# Fitting a minibinder to the helices of a PspA/IM30 protein

A lone tyrosine, the only aromatic residue in the site, marked one end of a helical surface on the target, a PspA/IM30 family protein from a Xanthomonadales bacterium. Against that surface lay a two-helix minibinder of 65 residues. Every judgment of binding here came from a prediction of the interface, so structures and outcomes alike were computed rather than measured.

Target sequence: MAWWNDILHLLREEAAHHGGQLAGTEQLRQAQRVLERTTRELDDARARAEAARRRMRRAQQDLEALAAGSQGQPSYAERLTDLARALTHESELVATFDAHIERLSAVHDRLDAQLRQLQRDLDMVDTAVGAAATSRAADEHERERRPAPKRSGKTGFRQQRTQAVMDTLEDLPKRRKRDDAQ

Starting binder: VLPGLSPDELLQMIIAAALEFLTVFDDVEKKKKKHGKMDKKDKKKVKEMAEMIQEMAEMAEEAAA

Computed backbone of the complex, before any changes:
């Protein structure tokens, strides 16, 4: 959770410091790093949920073995209550991480789609810039017309896409910490 | 929350509740995999059963102390 805010803060500081000087390739690279870190957090949450499910299965096996055994054992009550609490604790962890996975997955898919769109847009702008440069070279003999201004061009468009990515990151849920079991 | 129960009766209730909880939890997990999302009713039921088991475990620990 805290690392999302750190990354977002760093990207905003870097954009402000450069005053929009970052090329679209560099903005894309930074956004791709954020996506990669989001993917790692998803994988970690999935791994933790699966580990909790494995601990639940082990607790189930131990509970069934204890229930089939002698109730006269000196530590029977302590073992039973410990297993029952562990079982319910692990089920709470599963619910917590599954809820986190649901929210992160939605944001991850949105971020991934926005980054793919940014890449396509950058490729389209680069093609248009190349075509304009070719046309300008061919038009050196007929330099009379006034070019149409495209002031909201490549830089503004890339900044809008970068801002949409950062807005998506700000929508990521902040978690009150609940320490994971082991 | 269960006055008048012997310690052995309380432990038997905990076993029964835990085994039923595992059955319910497994069913809810299967439904979630099939539909992609957990039903609000199922979330409430799982949470209430878990809280009841935790409460009974606390009672059993107090009785042992």
């Amino acid at each position: 959770m805290a690392w999302w805010n750190d990354i977002l803060h760093l990207l905003r500081e870097e954009a402000a410091h450069h005053g929009g000087q970052l090329a679209g390739t560099e903005q894309l690279r930074q956004a791709q790093r954020v996506l990669e870190r989001t993917t790692r957090e998803l994988d970690d949450a999935r791994a933790r949920a699966e580990a909790a499910r494995r601990r639940m299965r082990r607790a189930q096996q131990d509970l069934e073995a204890l229930a089939a055994g002698s109730q006269g054992q000196p530590s029977y009550a302590e073992r039973l209550t410990d297993l029952a609490r562990a079982l319910t604790h692990e089920s709470e962890l599963v619910a917590t991480f599954d809820a986190h996975i649901e929210r992160l997955s939605a944001v991850h898919d949105r971020l991934d789609a926005q980054l793919r769109q940014l890449q396509r847009d950058l490729d389209m702008v680069d093609t248009a810039v190349g075509a304009a440069a070719t046309s300008r070279a061919a038009d050196e003999h007929e330099r009379e017309r006034r070019p149409a201004p495209k002031r909201s061009g490549k830089t503004g468009f890339r900044q809008q896409r970068t801002q949409a990515v950062m807005d998506t990151l700000e929508d990521l849920p902040k978690r009150r910490k609940r320490d994971d079991a082991q | 929350v269960l006055p008048g129960l012997s310690p052995d009766e309380l432990l038997q209730m905990i076993i029964a509740a835990a085994l039923e909880f595992l059955t319910v939890f497994d069913d809810v997990e299967k439904k979630k995999k099939k539909h992609g999302k957990m039903d609000k009713k199922d979330k409430k039921k799982v949470k209430e059963m878990a809280e009841m088991i935790q409460e009974m475990a606390e009672m059993a620990e107090e009785a042992a102390a």

## Round 1: L11A

L11, in the binder's first helix, rested against target Y76, A77 and L80. Cutting it back to alanine gave a poorer predicted binder, and the leucine stayed. A11 only grazed Y76 and L80, which suggested that this hydrophobic patch needed a longer side chain.

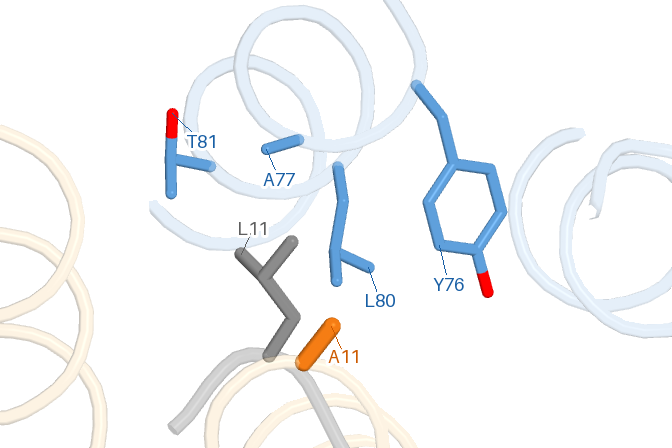
L11A, with the old side chain in gray, the new one in orange, and target Y76, A77, L80 and T81 in blue. Here and below, any dashes link polar atoms that lie close in one sampled model; the discussion ignores those that don't recur across predictions.

## Round 2: A50R

In the second helix, A50R replaced an alanine that touched target T88. The variant was a better predicted binder and became the best design so far. R50 kept T88, reached target E92 and hydrogen-bonded to target S91, including its backbone. Arginine's length and donor groups probably suited this polar stretch.

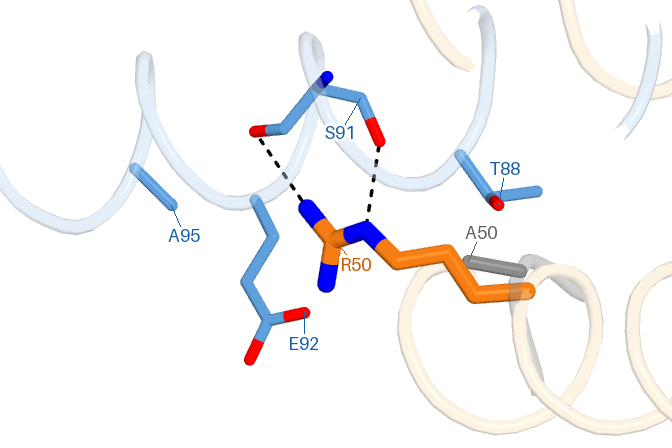
A50R beside target T88, S91, E92 and A95.

## Round 3: L19S

L19S put serine in place of a first-helix leucine that leaned on target L63. This was a far poorer predicted binder and was dropped. It could not be placed reliably on the target, so its contacts were unknown. A short, polar residue that favors helices less may have cost both packing and helix stability.

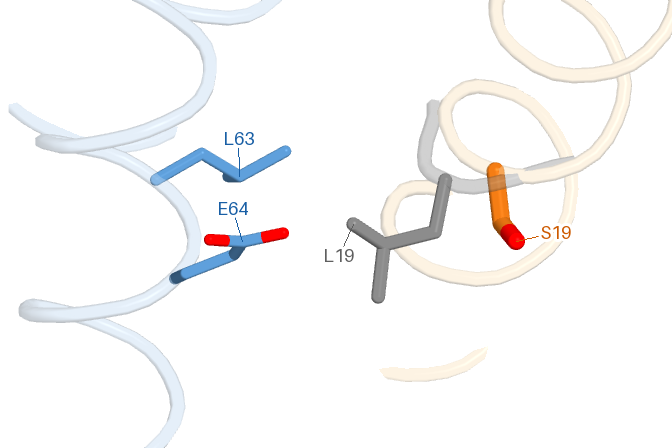
L19S overlaid on the earlier pose, near target L63 and E64.

## Round 4: I14V

Binder I14 lay against target L80, and I14V shortened it by one carbon. The result was neither a better nor a poorer predicted binder, so isoleucine remained. V14 just brushed target A84, and binder A57 lost contact with target R85. Perhaps binder L11 and I15 already covered L80 well enough.

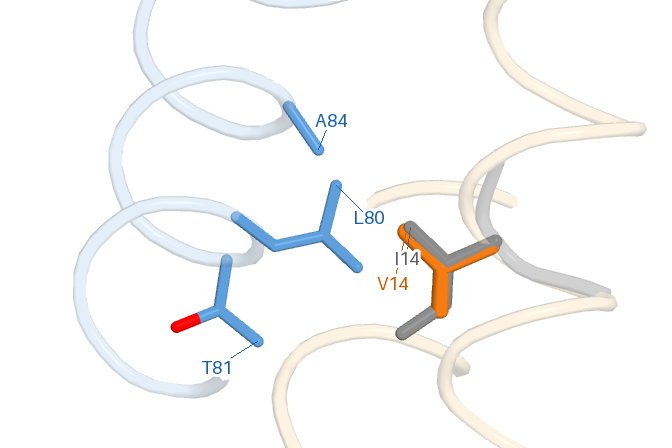
I14V with target L80, T81 and A84.

## Round 5: K32D and R50S

K32D reversed the charge of a lysine that formed a salt bridge with target D98, close to target R53. R50S removed the arginine touching target T88, S91 and E92. Together they made a much poorer predicted binder, which was discarded. No dependable pose emerged. Repulsion from D98 and loss of the arginine's reach were both plausible causes, and this round could not separate them.

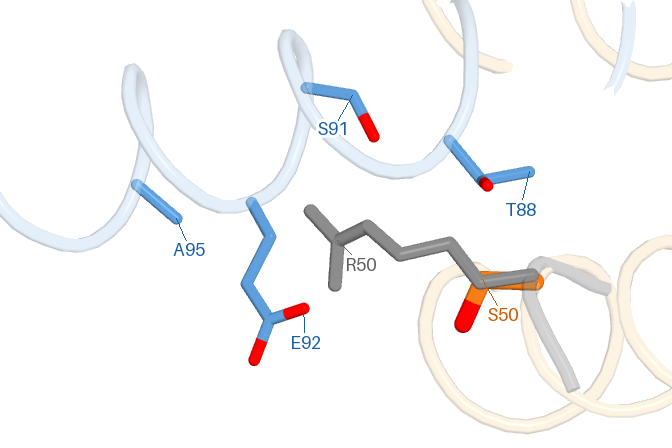
R50S overlaid on the earlier pose, with target T88, S91, E92 and A95.

## Round 6: L22W

L22W enlarged a first-helix residue that contacted target Q60 and L87. With tryptophan the design was a better predicted binder, and the edit was carried forward alongside A50R. W22 lay across target M56, R57 and Q60, where its broad ring probably covered the methionine and the aliphatic stems of the other two. Binder L19 also gained target E64, while binder F25 and A57 lost target S91 and R85, respectively.

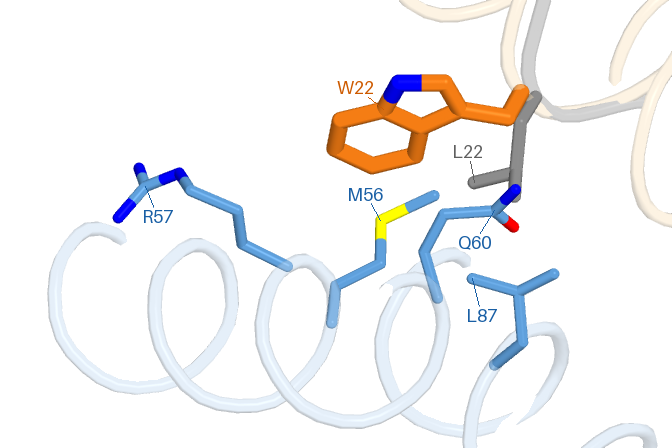
L22W among target M56, R57, Q60 and L87.

## Round 7: D8P

D8P introduced proline near the start of the first helix, where the aspartate had no lasting contact with the target. It yielded a comparable predicted binder and was not kept. P8 made no stable contact either, and binder I53 lost target A84. Proline is often tolerated in a helix's first turn, which may explain the indifference.

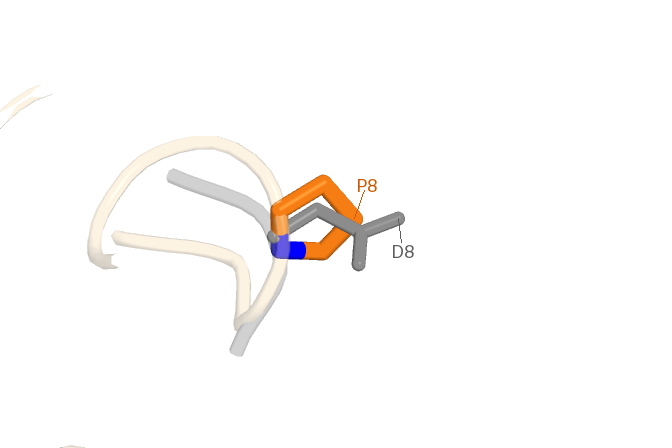
D8P, with no target residue near enough to draw.

## Round 8: K32R

K32R exchanged one positive residue for another at the salt bridge to target D98, beside target R53. As a predicted binder the variant was about level with the best design so far, which kept its lysine. R32 stayed near R53 but lost the bridge, and binder I53 lost target A84. The bridge therefore seemed dispensable.

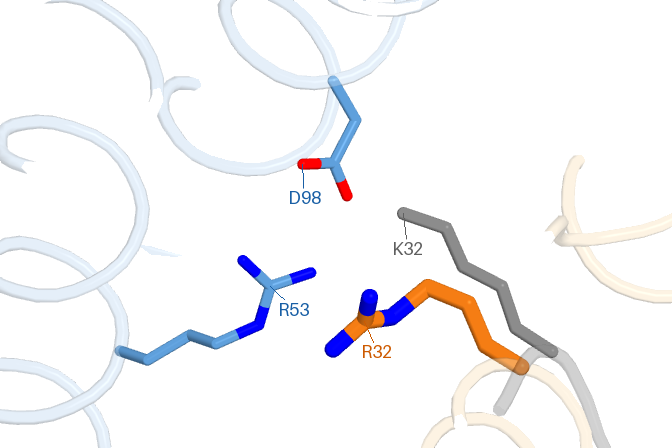
K32R with target R53 and D98.

## Round 9: F25L and K32H

F25L removed a first-helix ring seated on target M56 and V94, while K32H replaced the lysine paired with target D98. A far poorer predicted binder resulted, and neither edit survived. There was no trustworthy pose to inspect. Since round 8 had lost the bridge without penalty, the missing ring was a reasonable suspect, but mostly uncharged histidine could also have contributed.

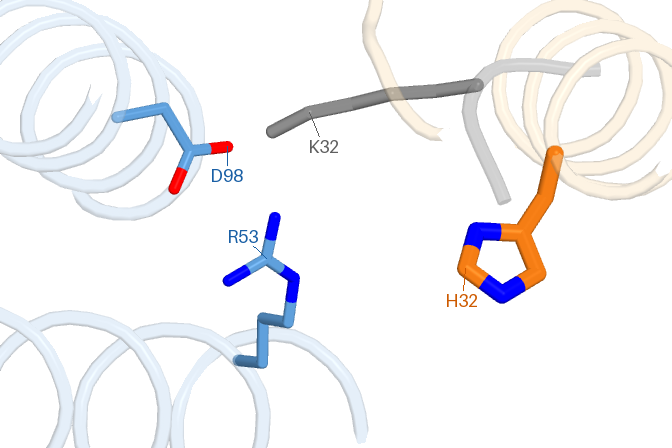
K32H overlaid on the earlier pose, beside target R53 and D98.

## Round 10: Q12E and I15L

In the first helix, Q12E added a negative charge where glutamine skimmed Q71 in a target loop, and I15L reshaped a side chain touching target A67 and L80. The pair produced a better predicted binder, now the best design so far.

Both new residues kept the old partners, so their own contacts did not explain the gain. Elsewhere, binder I14, F21 and F25 picked up target L80, T88 and S91, respectively, while binder L19 lost target E64. The helix may have settled more snugly, though neither edit could be credited alone.

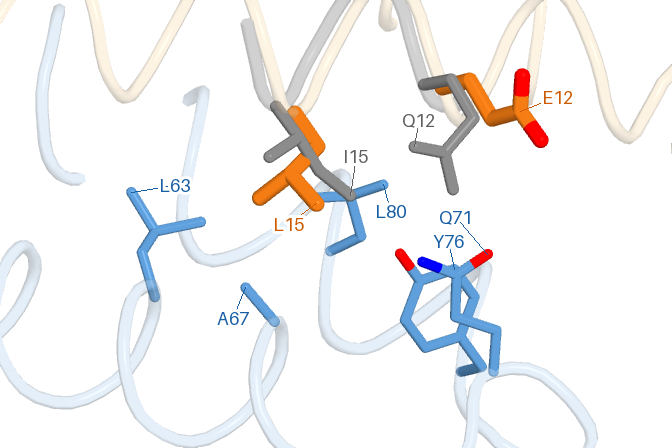
Q12E and I15L with target L63, A67, Q71, Y76 and L80.

## Round 11: W22D

W22D swapped the tryptophan covering target M56, R57 and Q60 for aspartate. That left a much poorer predicted binder, and W22 was retained. The variant had no convincing placement. Even with R57 nearby, a small carboxylate apparently could not replace the nonpolar surface that leucine and tryptophan had supplied.

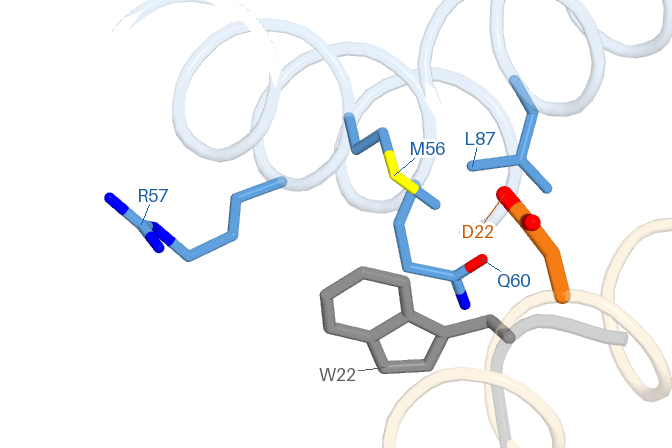
W22D overlaid on the earlier pose, with target M56, R57, Q60 and L87.

## Round 12: V46D

V46D changed a second-helix valine that had no persistent target contact. The design became a far poorer predicted binder and was set aside. It lacked a reliable pose, and the interface contacts offered no explanation. The valine may have helped hold the binder's helices together, a job poorly suited to a charged residue.

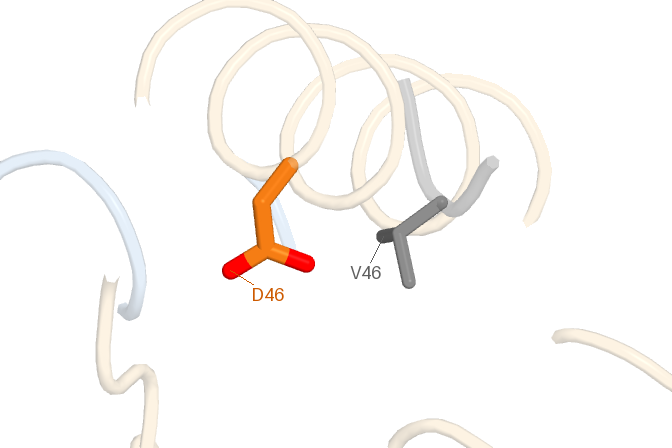
V46D overlaid on the earlier pose, with no target residue close enough to show.

## Round 13: K32R

K32R returned, now alongside E12 and L15, with the lysine still bridging to target D98 near R53. It again gave a similar predicted binder and was not adopted. The bridge disappeared as before, supporting the idea that it mattered little. Binder R50 gained packing against target S91, while binder F21 and F25 lost target T88 and S91, respectively.

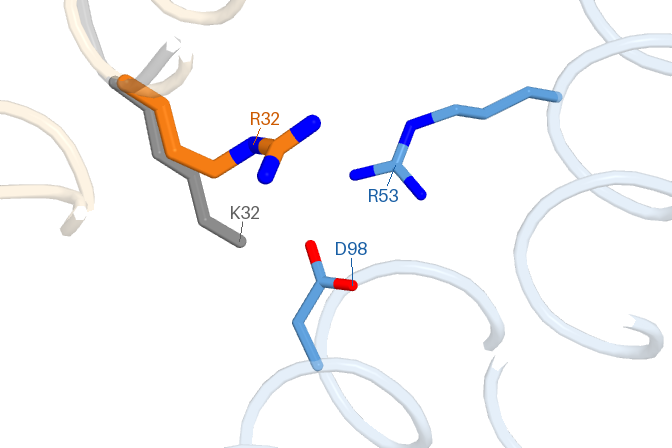
K32R next to target R53 and D98.

## Round 14: I14Y and E61K

I14Y placed a ring where isoleucine met target L80. E61K reversed a second-helix charge that formed a salt bridge with target R85, near target D82. This combination was a poorer predicted binder and went no further.

Y14 spread over target L80, T81 and A84, while K61 faced the like charge of R85. Binder E58 took up a bridge to R85 and binder D8 engaged target Q71, but binder I53 lost A84 and binder Q54 lost its packing and hydrogen bond to target T88. Either the added bulk or the repulsion could have shifted the second helix.

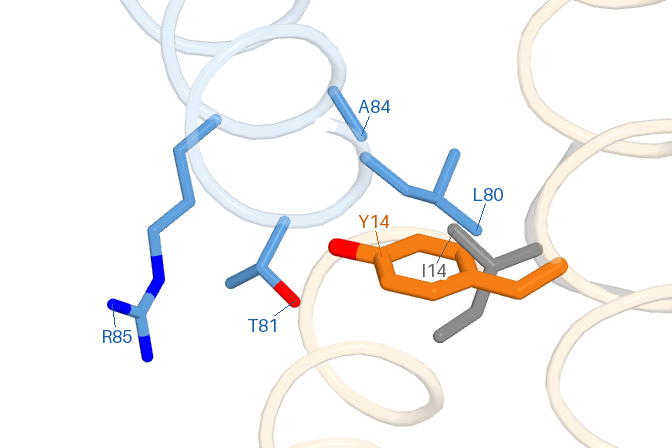
I14Y with target L80, T81, A84 and R85.

## Round 15: A18S and A60I

A18S added a hydroxyl to an alanine lightly touching target Q60, L63, A84 and L87, and A60I enlarged one that grazed target T81. The variant was much the same as a predicted binder, so both alanines stayed. The new residues made the same faint contacts, and binder I14 gained A84. Neither edit seemed to engage the target enough to matter.

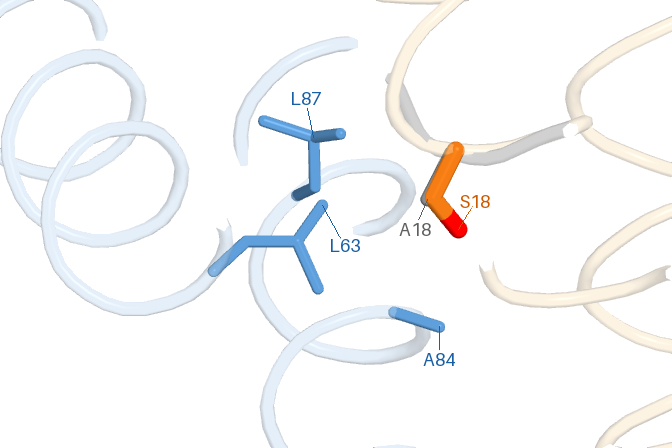
A18S near target L63, A84 and L87.

## Round 16: D8P

D8P was tried on the newer background, where the aspartate still had no regular target partner. Once more it made an essentially equivalent predicted binder and was left out. P8 brushed target Q71 and binder A18 settled against target L63, changes apparently too small to count.

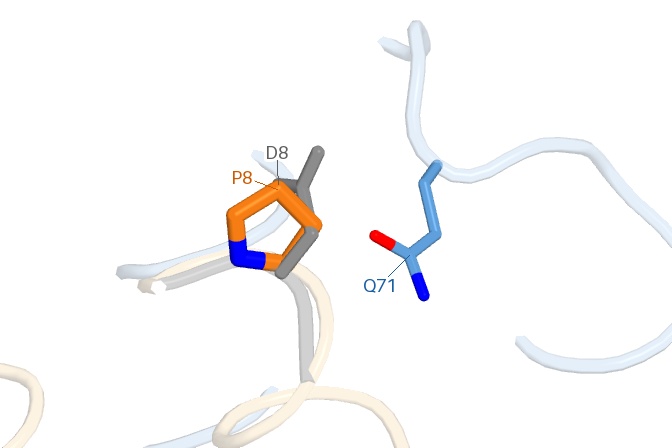
D8P beside target Q71.

## Round 17: L19K

L19K put a charge on a residue that by then only skimmed target Q60, L63 and E64. The outcome was no clearly better or poorer predicted binder, and leucine was kept. K19 had no lasting target contact. Binder I14 lost target L80, and packing against target S91 passed from binder F25 to R50.

This argued against direct contact being essential here. Lysine, unlike serine, shares leucine's length and preference for helices, although the edits kept since round 3 may also have made the position more forgiving.

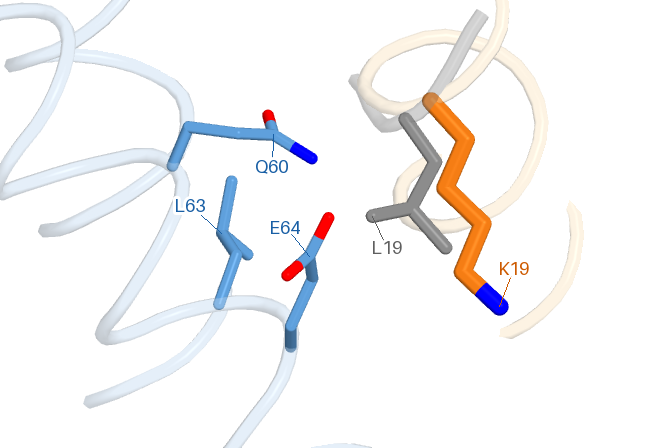
L19K with target Q60, L63 and E64.

## The best design overall

The design from round 10, carrying Q12E, I15L, L22W and A50R, was the best of the run. It was a far better predicted binder than the start, with a confidently modelled interface.

Final binder: VLPGLSPDELLEMILAAALEFWTVFDDVEKKKKKHGKMDKKDKKKVKEMREMIQEMAEMAEEAAA

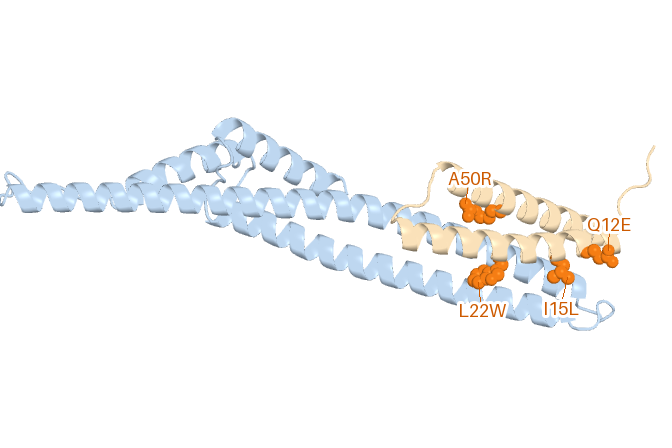
The final complex, with the target in pale blue, the binder in pale orange and side chains that differ from the start as orange spheres.

## What this target wants

The predictions favored a hydrophobic stripe along the binder's first helix. L11, I14 and L15 gathered around target L80, with L11 long enough to cover target Y76. Aromatic rings continued the stripe: F21 on target L87, T88 and S91, W22 on target M56, R57 and Q60, and F25 on target M56, S91 and V94. Of those rings, only W22 was tested alone.

On the second helix, they favored arginine at position 50, hydrogen-bonding to target S91. Binder I53 and Q54 held target T88, while binder A57 and the acidic E61 met target R85. Binder E29 and K32 added salt bridges to target R53 and D98, though the latter bridge appeared optional.

The predictions disfavored alanine at binder position 11, serine at 19, and aspartate at 22 or at 46, even though 46 lay outside the interface. Less certainly, because these edits came in pairs, they argued against shrinking F25 or R50, removing the positive charge at 32, and combining a bulky ring at 14 with lysine at 61.